# Design review: a nanobody against a Meyerozyma HPt domain

The target is an HPt domain-containing protein from Meyerozyma. All structures and binding effects described here are computed, not measured.

Target sequence: MSEEKKSKLQESGLIEWPVFSELIAMDEDEEGFSKSLFQTFVDQFVETCHDLELNLKEQNLDKLSGLGHYLKGSAAALGLEKISNECERIQNYGKKINFDNFKLEDSSLGEDDDEFWIKLIGDALQKARDNFDQAKKALNDYFDDEL

Starting nanobody: DVQLVESGGGLVQAGGSLRVSCAASGRTLAIAVMGWFRQAPGKEREFVAAITSIGGSTYYADSVKGRFTISRDSAKNTVYLQMNSLKPEDTAVYYCAARFFGGPKDLEEGEYGIYWGQGTQVTVSS

Co-folded model of the target and the binder:
């Protein structure tokens, strides 16, 4: 990979560079290693977002928490901290833990109402998708391919 | 995107040995951990052993420690479970499992992101 593409990705702030650097270093021992990991995450994120949407409709907070926890760990392993942070929100809101005191505008719901948590999870999921789209575009440019 | 195929199951007398294999195909470079579970008739599936792709660290359920050995041939994307000193209670369908992210505990305790094989029967006669 060119040094220009590395600098562009690093300066984007979309990925934790120490983590990414370790993954790229493994490509010297096994060609395509890092790209395969990111391709796998892209596929899992899309698949898991579908599951999250289904469970939002069913208001299944326990499953939403588990799916959030799963994506949080996967994103963190690849240095995708912005995505991982939104998944942490999903994990905690699914447990009815208001760990960050985040509030939606014009909400009259209380914490005793499941819809309160469902709406907060919806916000986190949308932000995770937005960050995913940005990261995917940056990674596509870096790998010169469509993930 | 990962397919897991077990082989090597069969009938063995108590005290005997058997080796089962699990071949992975598809997007195998991303596999972080592989392992084995088993399910005896009328029981829940239980964790047996796991091995990491990087480092080759192994992790075993207490019921099989000292008797079973998990190993990996990365060139063939194959994981083996060598089962020694077999007992009738080891009779079960043995399932290969793989996960793209996490370690042995995420495979043992995790509910999501696990790919499963179809299983291979191991029967230990008394």
């Amino acid at each position: 990979m060119s040094e220009e593409k590395k600098s562009k990705l690093q300066e984007s702030g979309l990925i934790e560079w120490p983590v990414f650097s370790e993954l790229i270093a493994m490509d010297e021992d096994e060609e395509g290693f890092s790209k395969s990991l990111f391709q796998t995450f892209v596929d899992q994120f899309v698949e898991t977002c579908h599951d999250l949407e289904l469970n939002l409709k069913e208001q299944n907070l326990d499953k939403l928490s588990g799916l959030g926890h799963y994506l949080k760990g996967s994103a963190a392993a690849l240095g995708l901290e912005k995505i991982s942070n939104e998944c942490e929100r999903i994990q905690n809101y699914g447990k009815k833990i208001n760990f960050d005191n985040f509030k939606l505008e014009d909400s009259s719901l209380g914490e005793d109402d499941d819809e309160f948590w469902i709406k907060l999870i919806g916000d986190a999921l949308q932000k995770a998708r937005d960050n995913f789209d940005q990261a995917k575009k940056a990674l596509n440019d870096y790998f010169d391919d469509e993930l | 995107d990962v397919q897991l195929v077990e082989s090597g199951g069969g009938l063995v007398q108590a005290g005997g040995s058997l080796r089962v294999s699990c071949a992975a195909s598809g997007r195998t470079l991303a596999i972080a951990v592989m392992g084995w579970f088993r399910q005896a008739p009328g029981k829940e599936r239980e964790f047996v052993a796991a091995i990491t792709s990087i480092g080759g660290s192994t992790y075993y359920a207490d019921s099989v420690k000292g008797r079973f050995t998990i190993s990996r041939d990365s060139a063939k994307n194959t994981v083996y479970l060598q089962m020694n000193s077999l007992k009738p209670e080891d009779t079960a369908v043995y399932y290969c499992a793989a996960r793209f992210f996490g370690g042995p505990k995420d495979l043992e305790e995790g509910e999501y992101g696990i790919y499963w094989g179809q299983g291979t029967q191991v029967t230990v006669s008394s």

Numbering runs sequentially along each chain, without an antibody scheme.

The nanobody sits on a mostly helical face. In CDR3, Phe101 nestles among target Thr40, Phe41, Gln44, Ser74 and Leu78, Phe100 leans on target Thr40, and Tyr112 covers target Gly66, Leu67 and Tyr70. In CDR1, Arg27 and Ala30 also meet target Thr40, Arg27 forms a salt bridge with target Asp43, and Leu29 reaches Glu30 in a target loop. Ile54 of CDR2 touches target Met26 and Phe33.

Each design mutates the best binder so far, called the reference, and is compared with it.

## CDR3 and CDR1 on the helical face

Arg99Gln + Phe100Arg + Tyr112Met on the binder: predicted binding is far below the reference. In the reference, Arg99 grazes target Tyr70, while the two rings cover target Thr40 and the Tyr70 helix. The variant cannot be placed reliably. Lost aromatic surface may explain this, but no single mutation can be blamed.

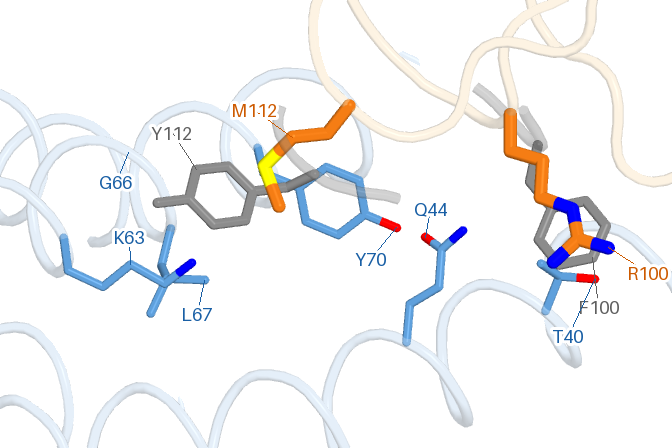
Tyr112Met and Phe100Arg near target Thr40, Gln44, Leu67 and Tyr70, with old side chains gray, new ones orange and target residues blue. These views use one predicted model apiece and draw its polar contacts as dashes; only those that persist from model to model count as bonds in the text.

Predicted affinity following Phe101Tyr turns out lower. The original ring lies against target Phe41 and Leu78, so the added hydroxyl may be crowded or poorly satisfied there. This is an inference, since the variant's placement is uncertain.

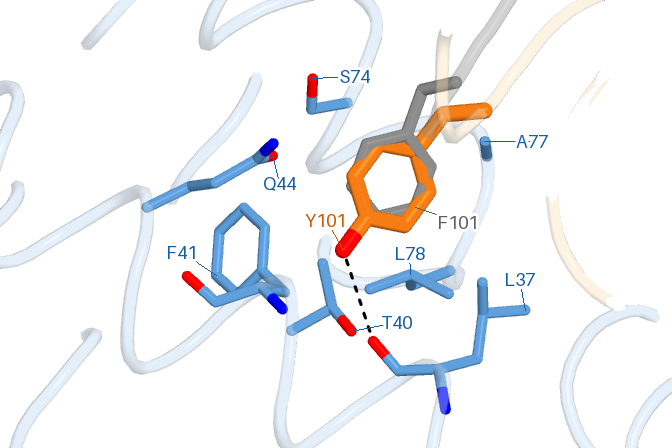
Phe101Tyr among target Leu37, Phe41, Gln44, Ser74 and Leu78.

Modelled binding after Leu29Thr + Phe100Val is greatly reduced. Both replacements are shorter and beta-branched, and may fail to reach target Glu30 and Thr40 as the originals do. No dependable complex is available to check this.

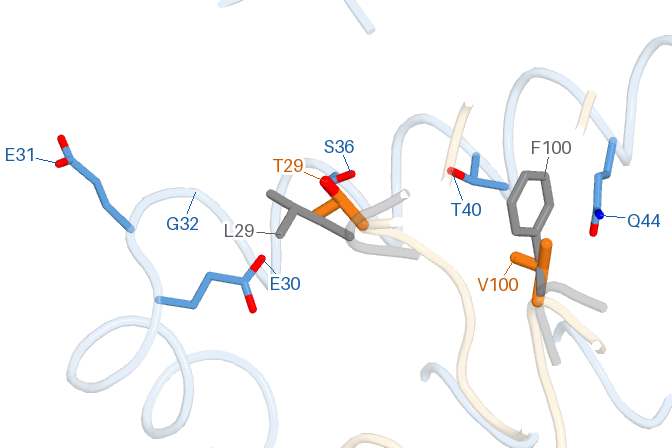
Leu29Thr and Phe100Val beside target Glu30, Glu31, Thr40 and Gln44.

The Leu29Phe + Arg99Tyr + Phe101Tyr variant shows much poorer predicted binding. It repeats the unfavorable Tyr101 and puts rings where the binder meets target Glu30 and brushes target Tyr70. With the complex unresolved, their share of the loss is unknown.

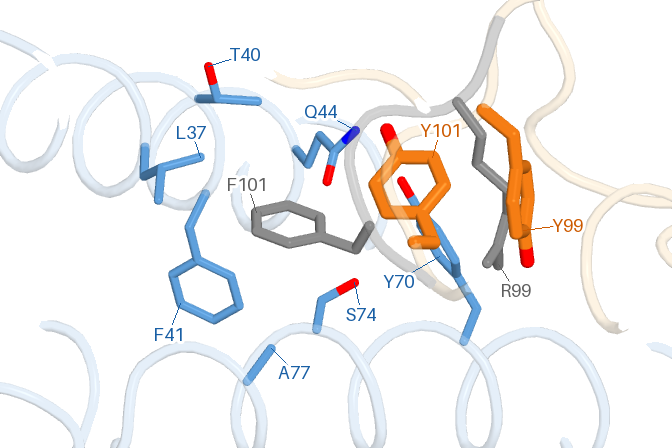
Phe101Tyr and Arg99Tyr, overlaid on the reference pose, near target Phe41, Gln44, Tyr70 and Ser74.

## The flanks at target Asp43 and Tyr70

Relative to the reference, Arg27His is predicted to disfavor complex formation. Histidine is shorter than arginine and mostly neutral, so it probably gives up the salt bridge to target Asp43, although its own position is not established.

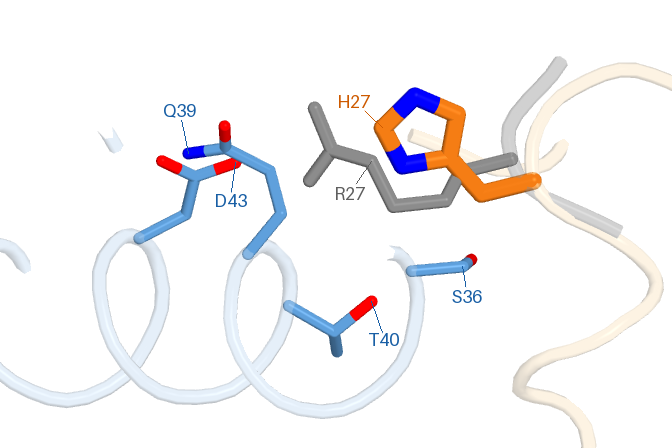
Arg27His beside target Ser36, Gln39, Thr40 and Asp43.

Ala30Ser + Leu107Glu + Tyr112Gly on the binder: computed binding falls sharply. Glycine removes the ring lying over target Gly66, Leu67 and Tyr70, and serine adds polarity beside target Thr40. Binder Leu107 has no lasting target contact to lose. The missing ring is a plausible cause, but it is not isolated, and no clear pose emerges.

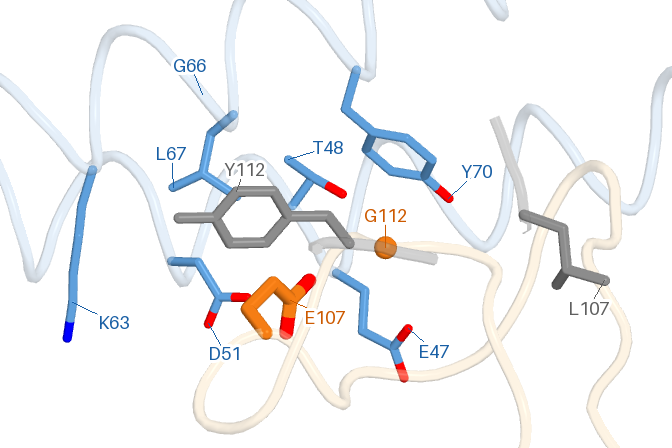
Tyr112Gly and Leu107Glu, overlaid on the reference pose, with target Glu47, Asp51, Leu67 and Tyr70.

Expected affinity following Arg27Tyr + Tyr112Phe turns out much lower. The binder loses the charge that pairs with target Asp43 and the hydroxyl of the ring beside target Tyr70. Either may matter, and the variant docks too uncertainly to tell.

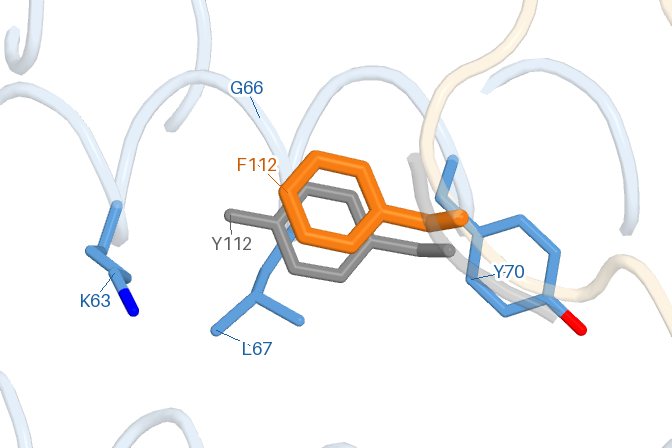
Tyr112Phe against target Lys63, Gly66, Leu67 and Tyr70.

## Around target Thr40 and Gln44

Modelled binding after Phe100Gln is improved. A ring resting on target Thr40 gives way to an amide that hydrogen-bonds to target Gln44, suggesting that this polar spot suits a polar partner. Elsewhere, binder Arg99 gains a hydrogen bond to the backbone of target Tyr70, binder Leu29 reaches target Phe33, and binder Phe101 reaches target Leu37, while binder Ile54 leaves target Met26. This design becomes the reference.

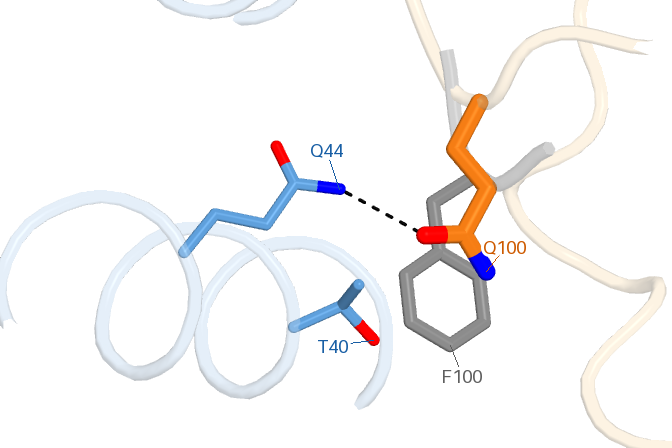
Phe100Gln beside target Thr40 and Gln44.

The Ala30Thr + Gln100Ala + Gly102His variant shows far poorer predicted binding. Alanine removes the amide that bonds to target Gln44. The other mutations add bulk beside target Thr40 and where binder Gly102 skims target Gly73 and Ala77. Crowding is possible, though no trustworthy pose confirms it.

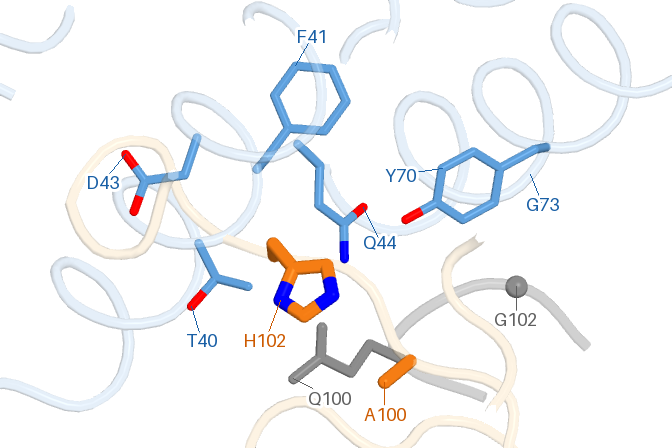
Gly102His and Gln100Ala, overlaid on the reference pose, near target Thr40, Gln44, Tyr70 and Gly73.

Relative to the reference, Ala30Asp is predicted to strongly disfavor complex formation. The alanine methyl sits against target Thr40, where a larger, charged group would probably be costly to bury. The variant finds no convincing placement.

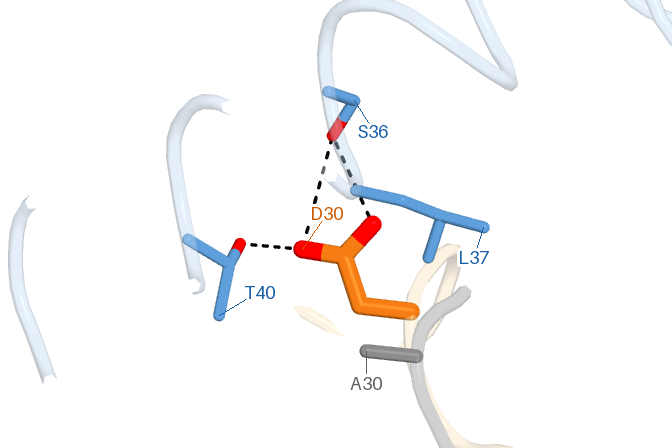
Ala30Asp beside target Ser36, Leu37 and Thr40.

## The target's Tyr70 helix and acidic loop

Arg99Asp + Tyr112Arg on the binder: predicted binding drops steeply. In the reference, Arg99 lies along target Tyr70 and hydrogen-bonds to its backbone and to target Ser74, while Tyr112 covers target Lys63, Gly66, Leu67 and Tyr70. The new contacts are undetermined, but aspartate is probably too short for those bonds, and arginine may be repelled by the lysine.

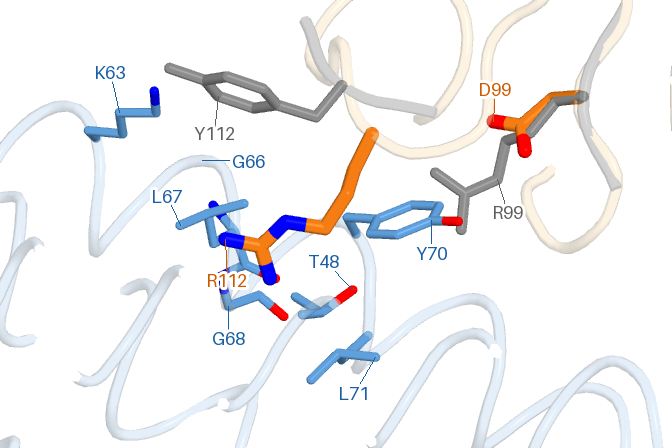
Tyr112Arg and Arg99Asp, overlaid on the reference pose, near target Lys63, Leu67 and Tyr70.

Computed affinity following Leu29Arg + Gly110Ser turns out essentially unchanged. Binder position 29 trades contact with target Phe33 for a salt bridge to target Glu30 and a hydrogen bond to the backbone of target Gly32. Binder Ser110 only brushes target Tyr70. The gains and losses may cancel, and the reference stays.

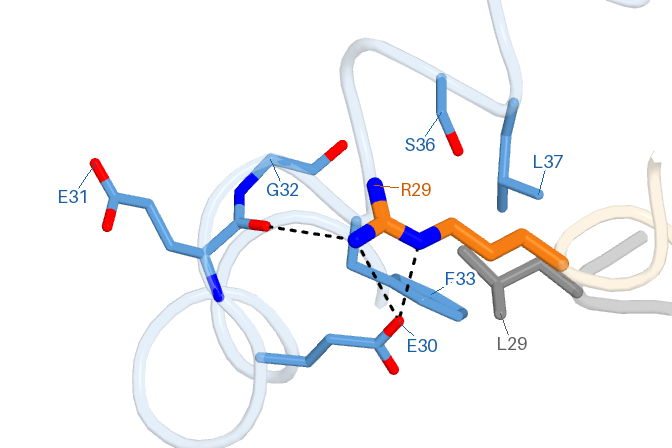
Leu29Arg beside target Glu30, Glu31, Gly32 and Phe33.

Modelled binding after Gln100Tyr + Gly102Arg + Asp106Gly is greatly reduced. The side chains that hydrogen-bond to target Gln44 and His69 are both replaced, and a long arginine takes the glycine's place near target Gly73 and Ala77. Any of these could contribute, and the bound arrangement remains unclear.

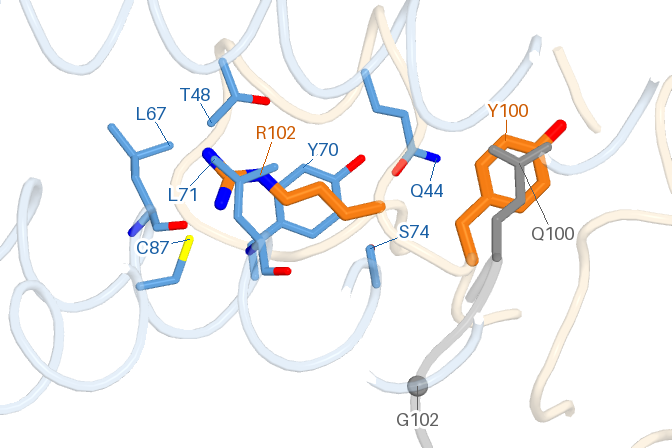
Gly102Arg and Gln100Tyr, overlaid on the reference pose, near target Gln44, Leu67, Tyr70 and Ser74.

## Target Leu37, Phe41 and their surroundings

The Phe101Leu + Gly110Ala variant shows much better predicted binding. Leucine keeps the contacts with target Leu37, Thr40, Phe41, Ser74 and Leu78 but gives up those with target Gln44 and Ala77. Binder Gln100 now rests on target Thr40, and a backbone hydrogen bond replaces its earlier bond to target Gln44. The smaller leucine may let the loop seat better. Binder Ala110 makes no persistent contact but could influence loop shape, so the credit belongs to the pair. Both carry forward.

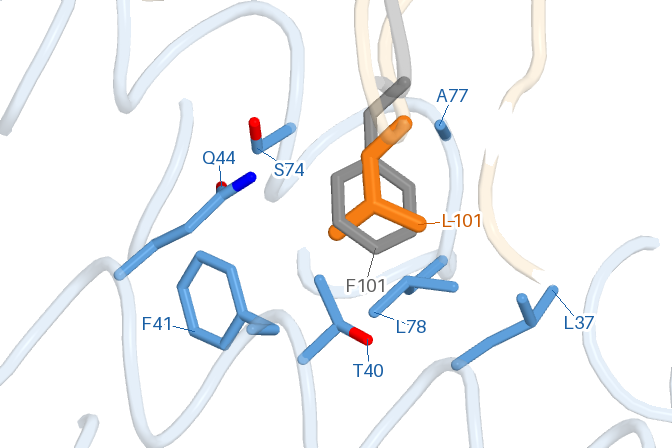
Phe101Leu among target Leu37, Thr40, Phe41, Ser74 and Leu78.

Relative to the reference, Leu29Arg + Ala32Leu + Gly55Ala is predicted to favor complex formation. Binder Arg29 again leaves target Phe33 and pairs with target Glu30, this time hydrogen-bonding to the backbone of target Glu31. Binder Leu32 adds a hydrophobic contact with target Leu37, binder Glu109 now meets target His69, and binder Ala55 has no consistent partner. Since Arg29 brings no net gain alongside Ser110, Leu32 is a plausible contributor, though it is never tested alone. All three mutations enter the reference.

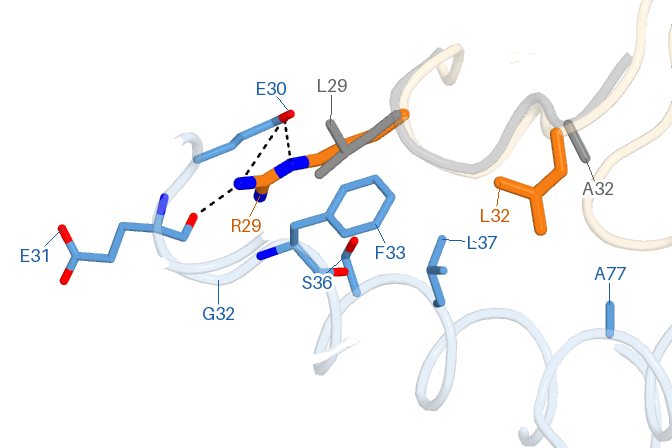
Leu29Arg and Ala32Leu near target Glu30, Glu31, Phe33 and Leu37.

Arg27Val + Leu32Glu + Tyr112Val on the binder: expected binding is far below the reference. The pose shifts, with Val112 now against target His69, Tyr70 and Gly73. Binder Glu32 loses target Leu37 and only grazes target Ala77, while binder Val27 lacks the arginine's already faint contacts with target Thr40 and Asp43. Binder Arg29 also loses its hold on the acidic loop, so the disruption appears to spread beyond the mutated sites. The reference stays.

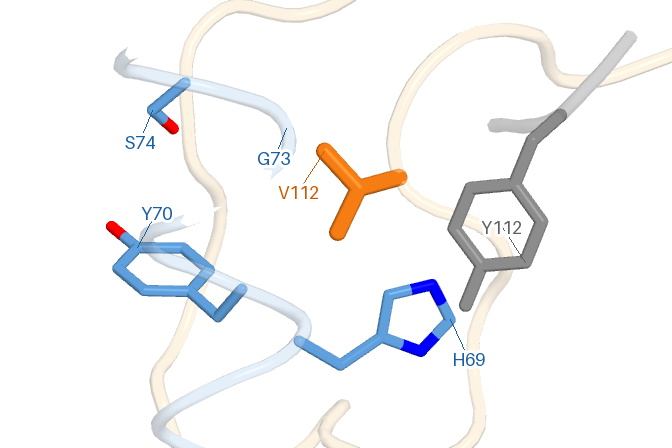
Tyr112Val, with the old binder overlaid on the new pose, near target His69, Tyr70, Gly73 and Ser74.

## The whole interface

The best design carries Leu29Arg + Ala32Leu + Gly55Ala + Phe100Gln + Phe101Leu + Gly110Ala. It is predicted to bind far better than the start, and its interface is modelled with confidence.

Final nanobody: DVQLVESGGGLVQAGGSLRVSCAASGRTRAILVMGWFRQAPGKEREFVAAITSIAGSTYYADSVKGRFTISRDSAKNTVYLQMNSLKPEDTAVYYCAARQLGGPKDLEEAEYGIYWGQGTQVTVSS

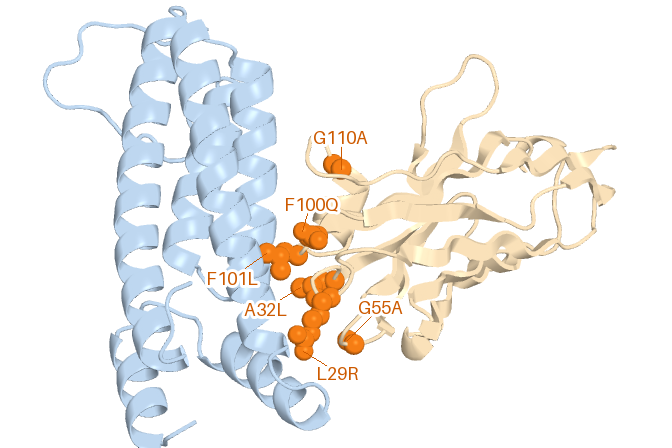
The final complex, with the target pale blue, the binder pale orange and side chains that differ from the start as orange spheres.

At the center, the predictions favor a nonpolar side chain at binder position 101, facing target Leu37, Phe41 and Leu78, with leucine in the best design. Beside it they favor Gln100 near target Gln44, the only gain traced to a single mutation. In CDR1 they favor a small Ala30 against target Thr40 and, less certainly, a hydrophobic Leu32 against target Leu37. Binder Arg29 complements the acidic loop but has no demonstrated benefit of its own.

The predictions also support keeping binder Arg27, Arg99 for its hydrogen bonds, a compact Gly102, and Tyr112 along the target's Tyr70 helix, although the last three are only changed in combinations. They argue directly against His27, Asp30 and Tyr101 on the binder, and more broadly against replacing several established CDR3 contacts at once.